Designing a nanobody against UPF0102 protein A3B32_00620

A tryptophan sits on a strand of UPF0102 protein A3B32_00620, from Candidatus Uhrbacteria, next to a helix bearing leucines and polar side chains and a loop containing proline and lysine. This is the surface our nanobody faces. All structures and binding effects here are computed rather than measured, and they may be mistaken.

The target, possibly one domain of the protein: MMTIGQRGERIAARYLMQQGYRVLVRGWHGGGCEIDLIALDGDEVVFVEVKTRRNIAMGFPEQAVGTAKLRHIERGAQAWLLAHDPKTRWRVDVVSILYRDGTPHLTHFRGIGYA

The starting nanobody: QVQLVESGGGLVRPGGSLRLSCAASGSTFSDLTMGWYRQAPGKQRELVARIFTTGGAAYADSVKGRFTISRDNAKNAVYLQMNSLKPEDTAVYYCNAQSFFYGGRGYWGQGTQVTVSS

Predicted complex (target, then binder):
């Protein structure tokens, strides 16, 4: 049915809504880039990268976000901001999901790239 | 780490112009989102203009059409051209730099005073 990544994004969106965020967009494409989720945390726009994996031997998902991926996220985020809310505060978060025997374990890393 | 030094402030009559400059030193200026903020006495610091790494710019409503932000990556500098100045523009103007890749707080300059008075 859904891929492990698609399930992870669904889980991340539900988690964020439970934390009081308003999810604006799932799977946004712009600036030649993809953003997994875009949400509001109050008046702050949050660009969310969702990383999933099945075991620790592959490394932690947040550690796999390399420089090239961060620059893609930056380009996409700037394109979204310029088109929708160019003066607002923003940040980038990572939601890390580790599956163990089909059970997801979620960790939310706030503020990657927030000044 | 990034160090920011503002210049170009001063006293000017209403309707006049000033050009603020912010020299950045340290590494990786082209990776920074740059901005100008201002703070008048007794007021909160507010965003005046922002310029993204891609060159896209945003302005506070109160300065649109009068102020222009620009950047010169070869000189590691950001500028604010301020035209048609009003007494309400009187404030300390601060240069700001933000790194997108790490969540530390941004970098701030010392500020430069702009006074618009008859």
């Amino acid at each position: 049915m859904m891929t492990i990544g698609q399930r992870g994004e669904r889980i991340a969106a539900r988690y964020l809504m439970q934390q009081g965020y308003r999810v604006l967009v799932r799977g946004w494409h712009g600036g030649g880039c993809e953003i997994d989720l875009i949400a509001l945390d109050g008046d702050e726009v949050v660009f969310v990268e969702v990383k999933t994996r099945r075991n620790i031997a592959m490394g932690f998902p947040e550690q796999a976000v390399g420089t090239a991926k961060l620059r893609h996220i930056e380009r996409g985020a700037q394109a979204w901001l310029l088109a929708h809310d160019p003066k607002t505060r923003w940040r980038v978060d990572v939601v890390s999901i580790l599956y163990r025997d089909g059970t997801p374990h979620l960790t939310h890393f706030r503020g990657i790239g927030y000044a | 780490q990034v160090q920011l030094v503002e210049s170009g402030g001063g006293l000017v009559r209403p309707g006049g112009s000033l050009r603020l400059s912010c020299a950045a030193s340290g590494s990786t200026f082209s990776d920074l989102t740059m901005g100008w903020y201002r703070q008048a006495p007794g007021k909160q610091r507010e965003l005046v203009a922002r310029i993204f790494t891609t060159g896209g710019a945003a302005y506070a409503d109160s300065v649109k059409g009068r102020f222009t932000i620009s950047r010169d990556n070869a000189k590691n500098a950001v500028y604010l051209q301020m035209n048609s100045l009003k007494p309400e523009d009187t404030a300390v103007y601060y240069c700001n730099a933000q790194s997108f890749f790490y969540g530390g707080r941004g970098y701030w300059g010392q500020g430069t005073q702009v006074t618009v008075s008859s």

Residues are numbered sequentially along each chain, not by an antibody scheme. At the outset, the binder's CDR1 offers Asp31 to the target's Arg71. In CDR2, Arg50 hydrogen-bonds to the target's loop and Phe52 lies against its helix, while Phe100 and Phe101 of CDR3 cover more of the helix and strand. Each round edits the incumbent, the best design so far, and is judged against it.

Is Thr33Val/Gly103Tyr expected to enhance or reduce affinity? It is expected to enhance it, and the variant becomes the incumbent. In CDR1, Thr33 only grazes the target's Gln78 and Trp90, whereas Val33 rests against Trp90. Replacing a hydroxyl with a methyl plausibly suits that aromatic neighbor. In CDR3, Gly103 brushes the target's Ile112 to Tyr114, and Tyr103 finds no lasting contact at this stage. The binder also loses hydrogen bonds from Thr53 to Glu74 and from Thr54 to Gln78. Both edits carry forward, though neither can be credited alone.

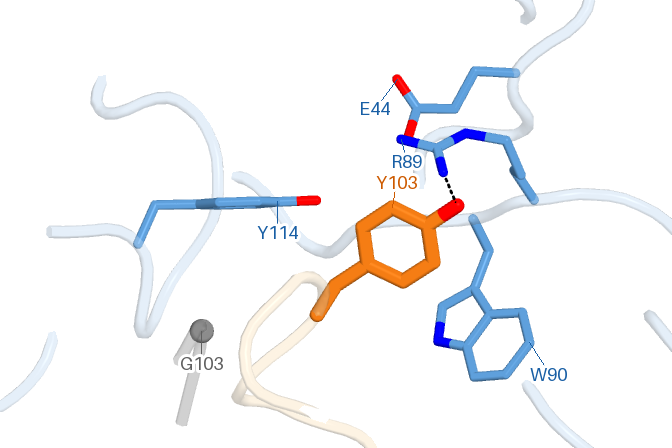
Gly103Tyr near the target's Glu44, Arg89, Trp90 and Tyr114, with the old binder laid onto the new pose, the old side chain gray, the new one orange and target residues blue. Here and below, any dashes link polar atoms that lie close in one sampled model; the description keeps to bonds found in a majority of the models.

If Phe52Trp were made, would binding suffer? Yes, predicted binding would suffer badly. Phe52 of CDR2 nestles among the target's Gln78, Leu81, Leu82 and Pro86, and with tryptophan there the binder cannot be placed reliably. The larger double ring may not fit this mostly nonpolar patch.

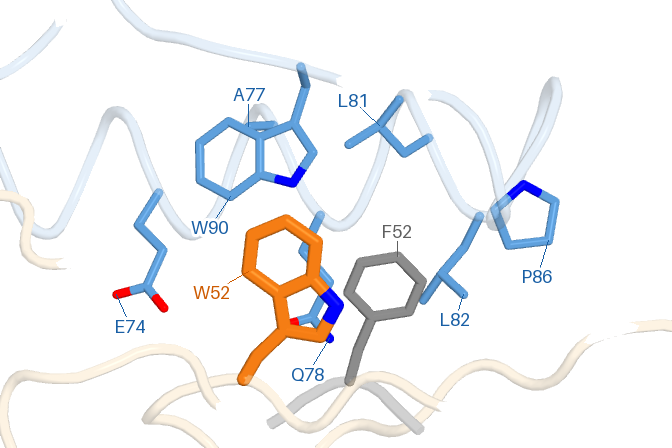
Phe52Trp among the target's Gln78, Leu81, Leu82, Pro86 and Trp90.

Does Gly56Phe/Phe100Asn improve complementarity at the interface? No, modelled binding worsens greatly, and no dependable arrangement of the complex emerges. Gly56 of CDR2 has only a glancing contact with the target's Leu82. Phe100 of CDR3 spans Glu74, Ala77, Gln78, Leu81, Trp90 and Val92, and its backbone hydrogen-bonds to Trp90. A small polar amide seems a poor substitute for a ring bridging helix and strand, but the added bulk at position 56 could also contribute.

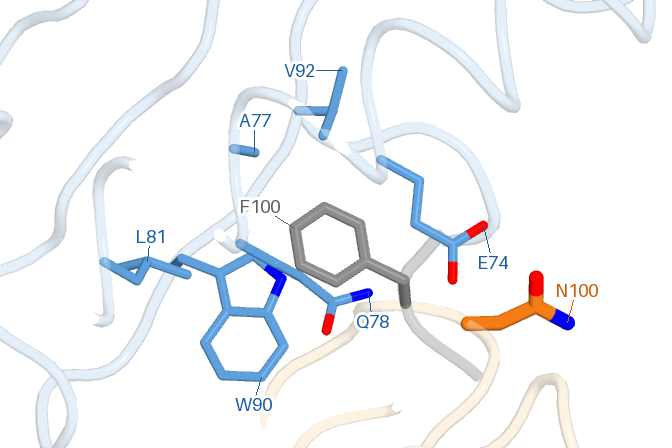
Phe100Asn laid onto the incumbent's pose, near the target's Glu74, Ala77, Gln78, Leu81, Trp90 and Val92.

What does Asp31Tyr/Thr53Asn do to affinity? It lowers predicted affinity sharply, leaving the binder's position uncertain. In the incumbent, Asp31 forms a salt bridge with the target's Arg71, and Thr53 of CDR2 hydrogen-bonds to Gln78 through both backbone and side chain. Tyrosine replaces a charge with bulk, while asparagine changes the reach of the hydrogen-bonding group. Either could be responsible.

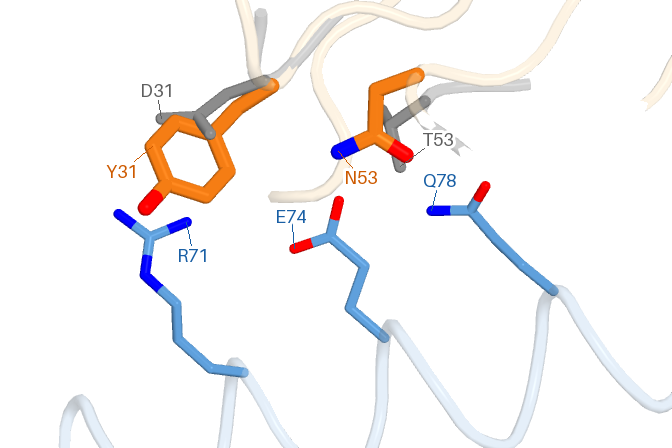
Asp31Tyr/Thr53Asn laid onto the incumbent's pose, with the target's Arg71, Glu74 and Gln78.

What is the verdict on Arg50Ala: tighter, looser or the same binding? Much looser, by prediction, with no trustworthy placement of the binder. Arg50 of CDR2 donates hydrogen bonds to the backbone of the target's Pro86 and Thr88 and leans on Trp90. Alanine has neither the length nor the donors to do this, which suggests that the arginine anchors the binder to the loop.

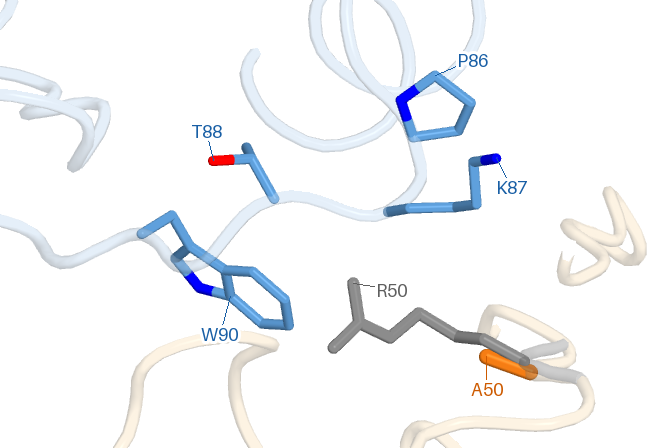
Arg50Ala laid onto the incumbent's pose, beside the target's Pro86, Lys87, Thr88 and Trp90.

Is the Phe52His variant a weaker or stronger partner? Far weaker, the modelling suggests, and its binding geometry is unresolved. Histidine keeps a flat ring, but a smaller and more polar one. The target's Leu81, Leu82 and Pro86 offer its nitrogens little to bond with, so an aromatic ring alone is apparently not enough.

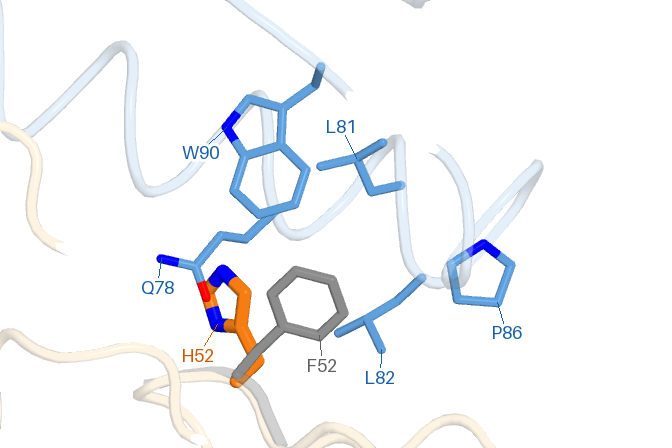
Phe52His laid onto the incumbent's pose, among the target's Gln78, Leu81, Leu82, Pro86 and Trp90.

Is Phe101Ser expected to enhance or reduce affinity? It is expected to reduce it greatly. Phe101 of CDR3 covers the target's Leu70, Ile73, Glu74 and Val92, while Ser101 holds no consistent contact. A short polar side chain presumably leaves this largely hydrophobic surface uncovered.

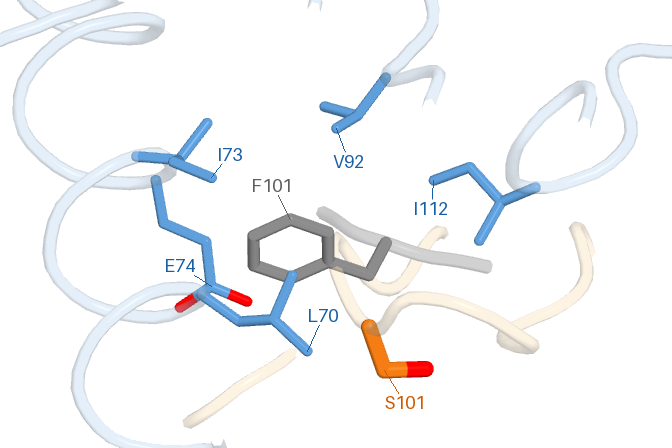
Phe101Ser near the target's Leu70, Ile73, Glu74, Val92 and Ile112.

Would binding suffer if Asp31Asn were made? No, predicted binding would hold about steady, and the incumbent stays. The salt bridge with the target's Arg71 disappears, and Asn31 forms nothing stable in its place. That charge pair seems to be worth little, perhaps because water competes for both partners. Its loss alone is therefore unlikely to explain the result for Asp31Tyr/Thr53Asn.

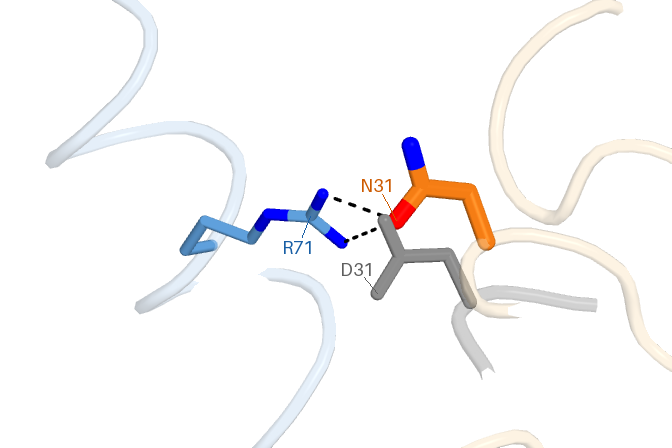
Asp31Asn opposite the target's Arg71.

Does Tyr59Met/Tyr102Arg improve the fit to the target? No, computed binding is essentially unchanged, and neither edit is kept. Position 59 in CDR2 just skims the target's Lys87 with either side chain. In CDR3, Tyr102 grazes Ile112 and Gly113, and Arg102 grazes Tyr114 and Ala115. Elsewhere the binder's Arg50 gains contact with Lys87 and Thr53 regains its hydrogen bond to Glu74, to no net benefit. Both edited side chains appear peripheral.

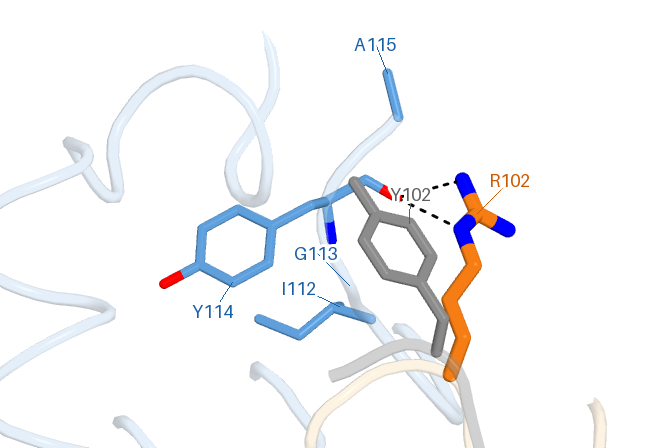
Tyr102Arg beside the target's Ile112, Gly113, Tyr114 and Ala115.

What does Phe52Leu do to affinity? It lowers it steeply in the prediction, and no reliable complex results. Leucine keeps the hydrophobic character but loses the flat face that meets the target's Gln78, Leu81, Leu82 and Pro86. Taken with tryptophan and histidine, this suggests that the patch selects for size and shape as well as a nonpolar surface.

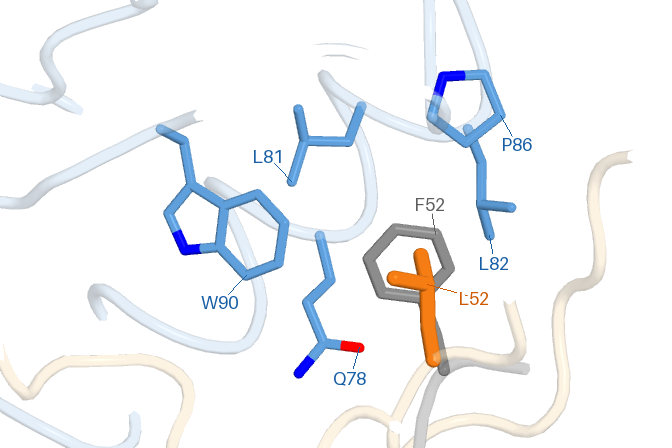
Phe52Leu among the target's Gln78, Leu81, Leu82, Pro86 and Trp90.

Does Gly56Pro make binding tighter, looser or the same? Tighter, as modelled, and this variant becomes the incumbent. Where glycine hardly reaches the target's Leu82, the proline ring sits against it, and may also stiffen CDR2. The binder shifts on the target: its Thr53 gains a hydrogen bond to Glu74 and its Gln98 one to Trp90, while Arg50 leaves Trp90 and Phe101 leaves Glu74. The binder's Asp31 also comes near the like-charged Glu74. The gain may reflect this resettling as well as the compact new contact.

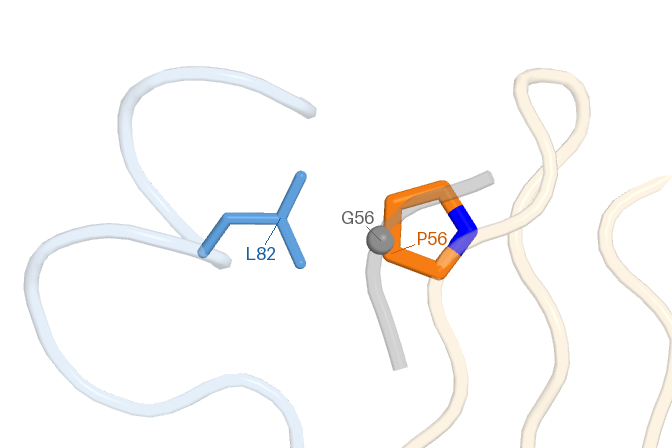
Gly56Pro next to the target's Leu82.

Is the Arg50Phe/Gly104Ala variant a weaker or stronger partner? It is predicted to be much weaker, with no credible docked position. Arg50 now touches the target's Lys87 while still bonding to the backbone of Pro86 and Thr88, bonds that a phenyl ring cannot make. Gly104 of CDR3 lies loosely by Trp90, Val92, Gly113 and Tyr114, where a methyl might crowd. Losing the arginine could suffice, given the earlier Arg50Ala result, so the effect of Gly104Ala remains unknown.

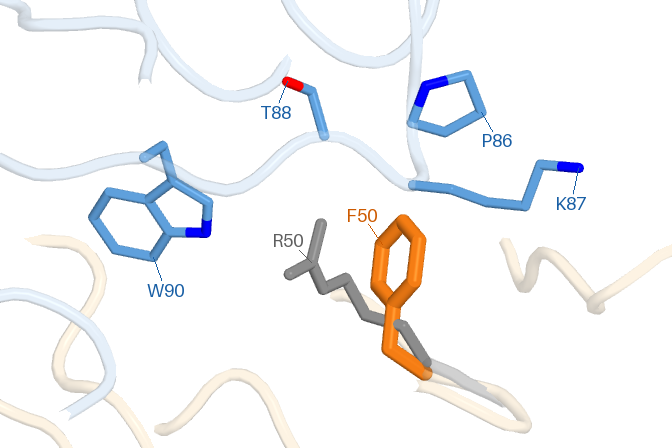
Arg50Phe laid onto the incumbent's pose, beside the target's Pro86, Lys87, Thr88 and Trp90.

Should Gly106Glu be expected to enhance or reduce affinity? It is expected to enhance it, and the edit joins the incumbent. Gly106 of CDR3 makes a backbone-to-backbone hydrogen bond with the target's Gly113. Glu106 instead forms a salt bridge with Arg89, supplying a negative partner for a positive loop residue. The trade appears favorable, and the contrast with Asp31 suggests that a salt bridge's value depends on its setting.

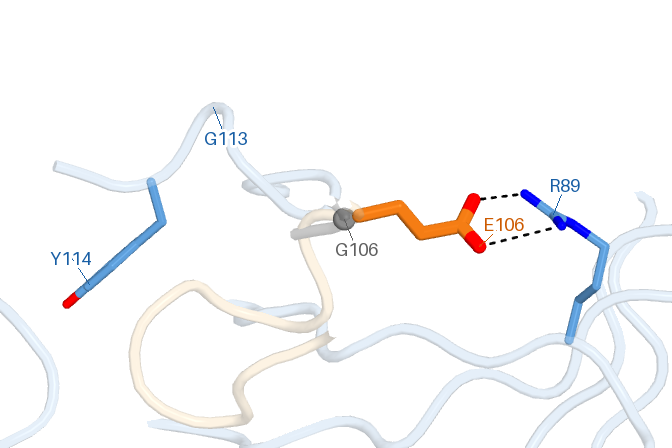
Gly106Glu with the target's Arg89, Gly113 and Tyr114.

If Arg50Asn/Phe52Val were made, would binding suffer? Yes, severely, according to the prediction, which cannot settle on a placement. Asparagine can donate hydrogen bonds but is probably too short to reach the backbone of the target's Pro86 and Thr88. Valine offers much less surface than phenylalanine to Gln78, Leu81, Leu82 and Pro86. Both binder positions have proved sensitive on their own, so the blame cannot be apportioned.

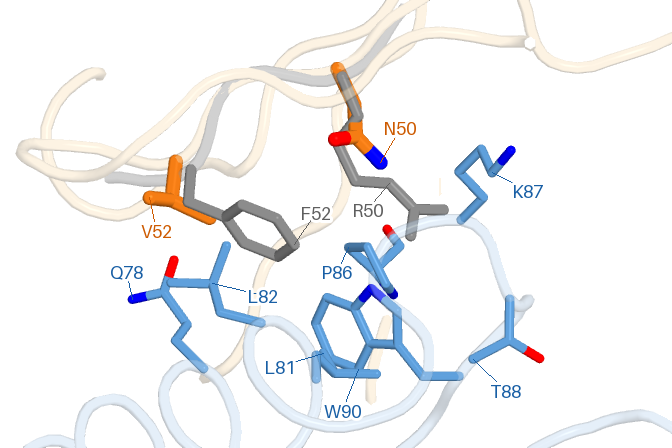
Arg50Asn/Phe52Val laid onto the incumbent's pose, with the target's Gln78, Leu81, Leu82, Pro86, Thr88 and Trp90.

Does Thr53Ile/Phe101Leu improve complementarity? No, predicted binding worsens. Ile53 keeps the backbone hydrogen bond to the target's Gln78 and lies against Glu74 and Gln78, but lacks the hydroxyl that bonds to both. Phe101 by now touches Thr67, Leu70 and Arg71, and Leu101 retains only the latter pair. Each edit gives something up, and either may account for the decline.

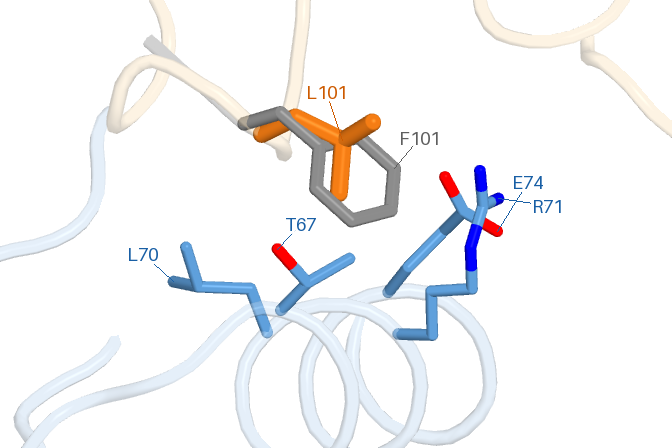
Phe101Leu near the target's Thr67, Leu70, Arg71 and Glu74.

What does Arg50Met do to affinity? It lowers computed affinity greatly, and the binder's placement becomes unreliable. Methionine is long and flexible like arginine, yet cannot donate hydrogen bonds to the backbone of the target's Pro86 and Thr88. Together with the other edits here, this points to a need for both reach and a hydrogen-bonding tip.

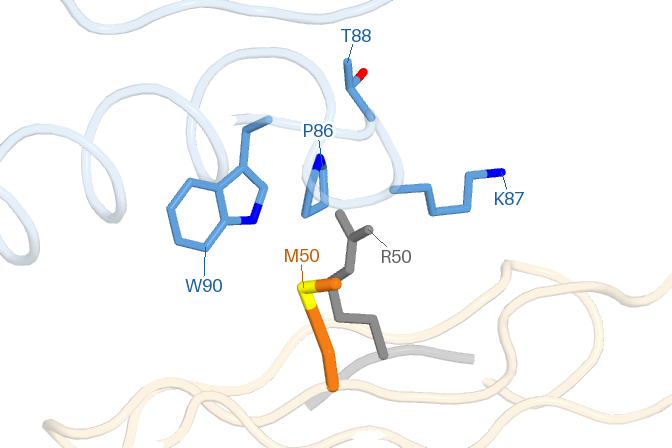
Arg50Met beside the target's Pro86, Lys87, Thr88 and Trp90.

What is the verdict on Ser99Phe: tighter, looser or the same? Far looser, in the model. Ser99 of CDR3 only brushes the target's Trp90, and Phe99 makes no persistent contact. Elsewhere the binder's Phe52 loses Pro86 and Thr53 loses its close fit against Gln78, although Arg50 gains contacts with Lys87, Thr54 bonds to Gln78 and Asp31 moves away from Glu74. These mixed changes do not explain so large a drop. The bulky ring may disturb the shape of CDR3.

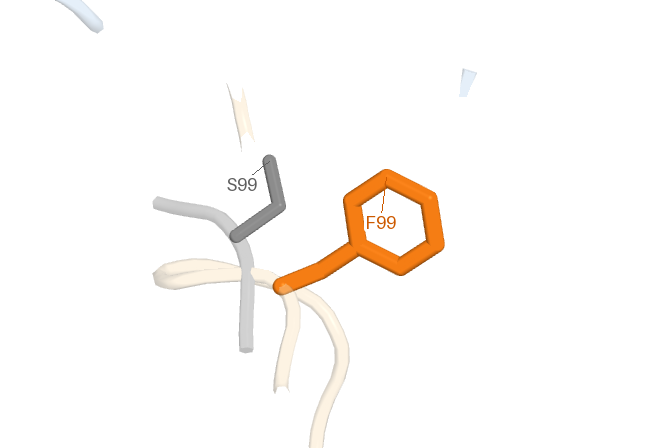
Ser99Phe, with no target residue close enough to be drawn.

Is the Arg105Gln variant a weaker or stronger partner? Much weaker, the prediction indicates. Arg105 of CDR3 rests against the target's Ile112, and the shorter Gln105 fails to keep that contact. Arginine's long stem can serve as a hydrophobic surface, though this modest contact may not account for the whole effect.

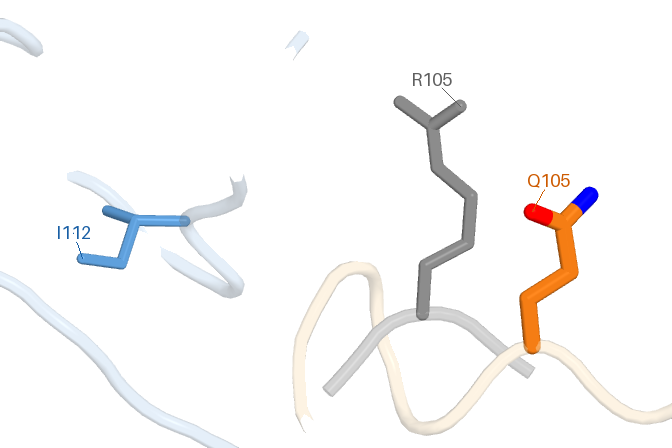
Arg105Gln near the target's Ile112.

The best design overall carries Thr33Val/Gly56Pro/Gly103Tyr/Gly106Glu. It is predicted to bind far better than the starting nanobody, and its interface is modelled with confidence. In this complex the binder's Tyr103, at first without a stable partner, lies against the target's Leu70, Val92, Val94, Gly111 and Tyr114 and makes a backbone-to-backbone hydrogen bond with Val92.

Its sequence: QVQLVESGGGLVRPGGSLRLSCAASGSTFSDLVMGWYRQAPGKQRELVARIFTTGPAAYADSVKGRFTISRDNAKNAVYLQMNSLKPEDTAVYYCNAQSFFYYGREYWGQGTQVTVSS

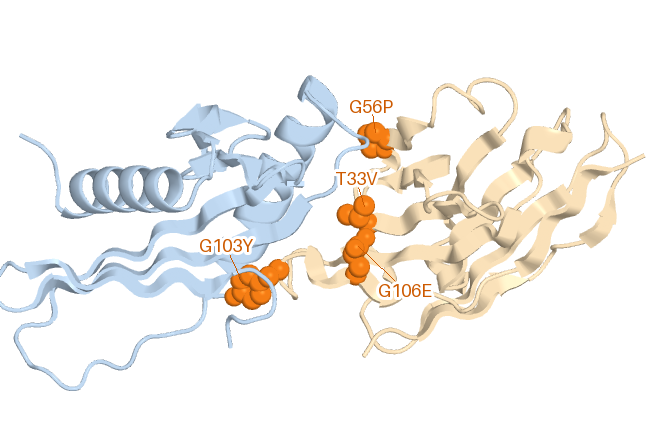
The whole final complex, with the target pale blue, the binder pale orange and the side chains that differ from the start as orange spheres.

What does this target want from a binder? The predictions favor arginine at binder position 50, reaching the backbone of the target's Pro86 and Thr88, and phenylalanine at 52, fitted against Leu81 and Leu82. They favor large hydrophobic rings at 100 and 101 over the helix and neighboring strand, and arginine at 105 against Ile112. The evidence for Phe100, as for the hydroxyl of Thr53 that bonds to Glu74 and Gln78, comes only from paired edits.

Around this core, the predictions favor proline at binder position 56 against the target's Leu82, glutamate at 106 facing Arg89, and the pairing of Val33 by Trp90 with Tyr103 along the strand. The charge at binder position 31 appears dispensable, and positions 59 and 102 tolerate the changes tried. The modelling argues against replacing Arg50 or Phe52, even with seemingly similar residues, against a small polar side chain at 101, against shortening Arg105 to glutamine, and against a bulky ring at 99.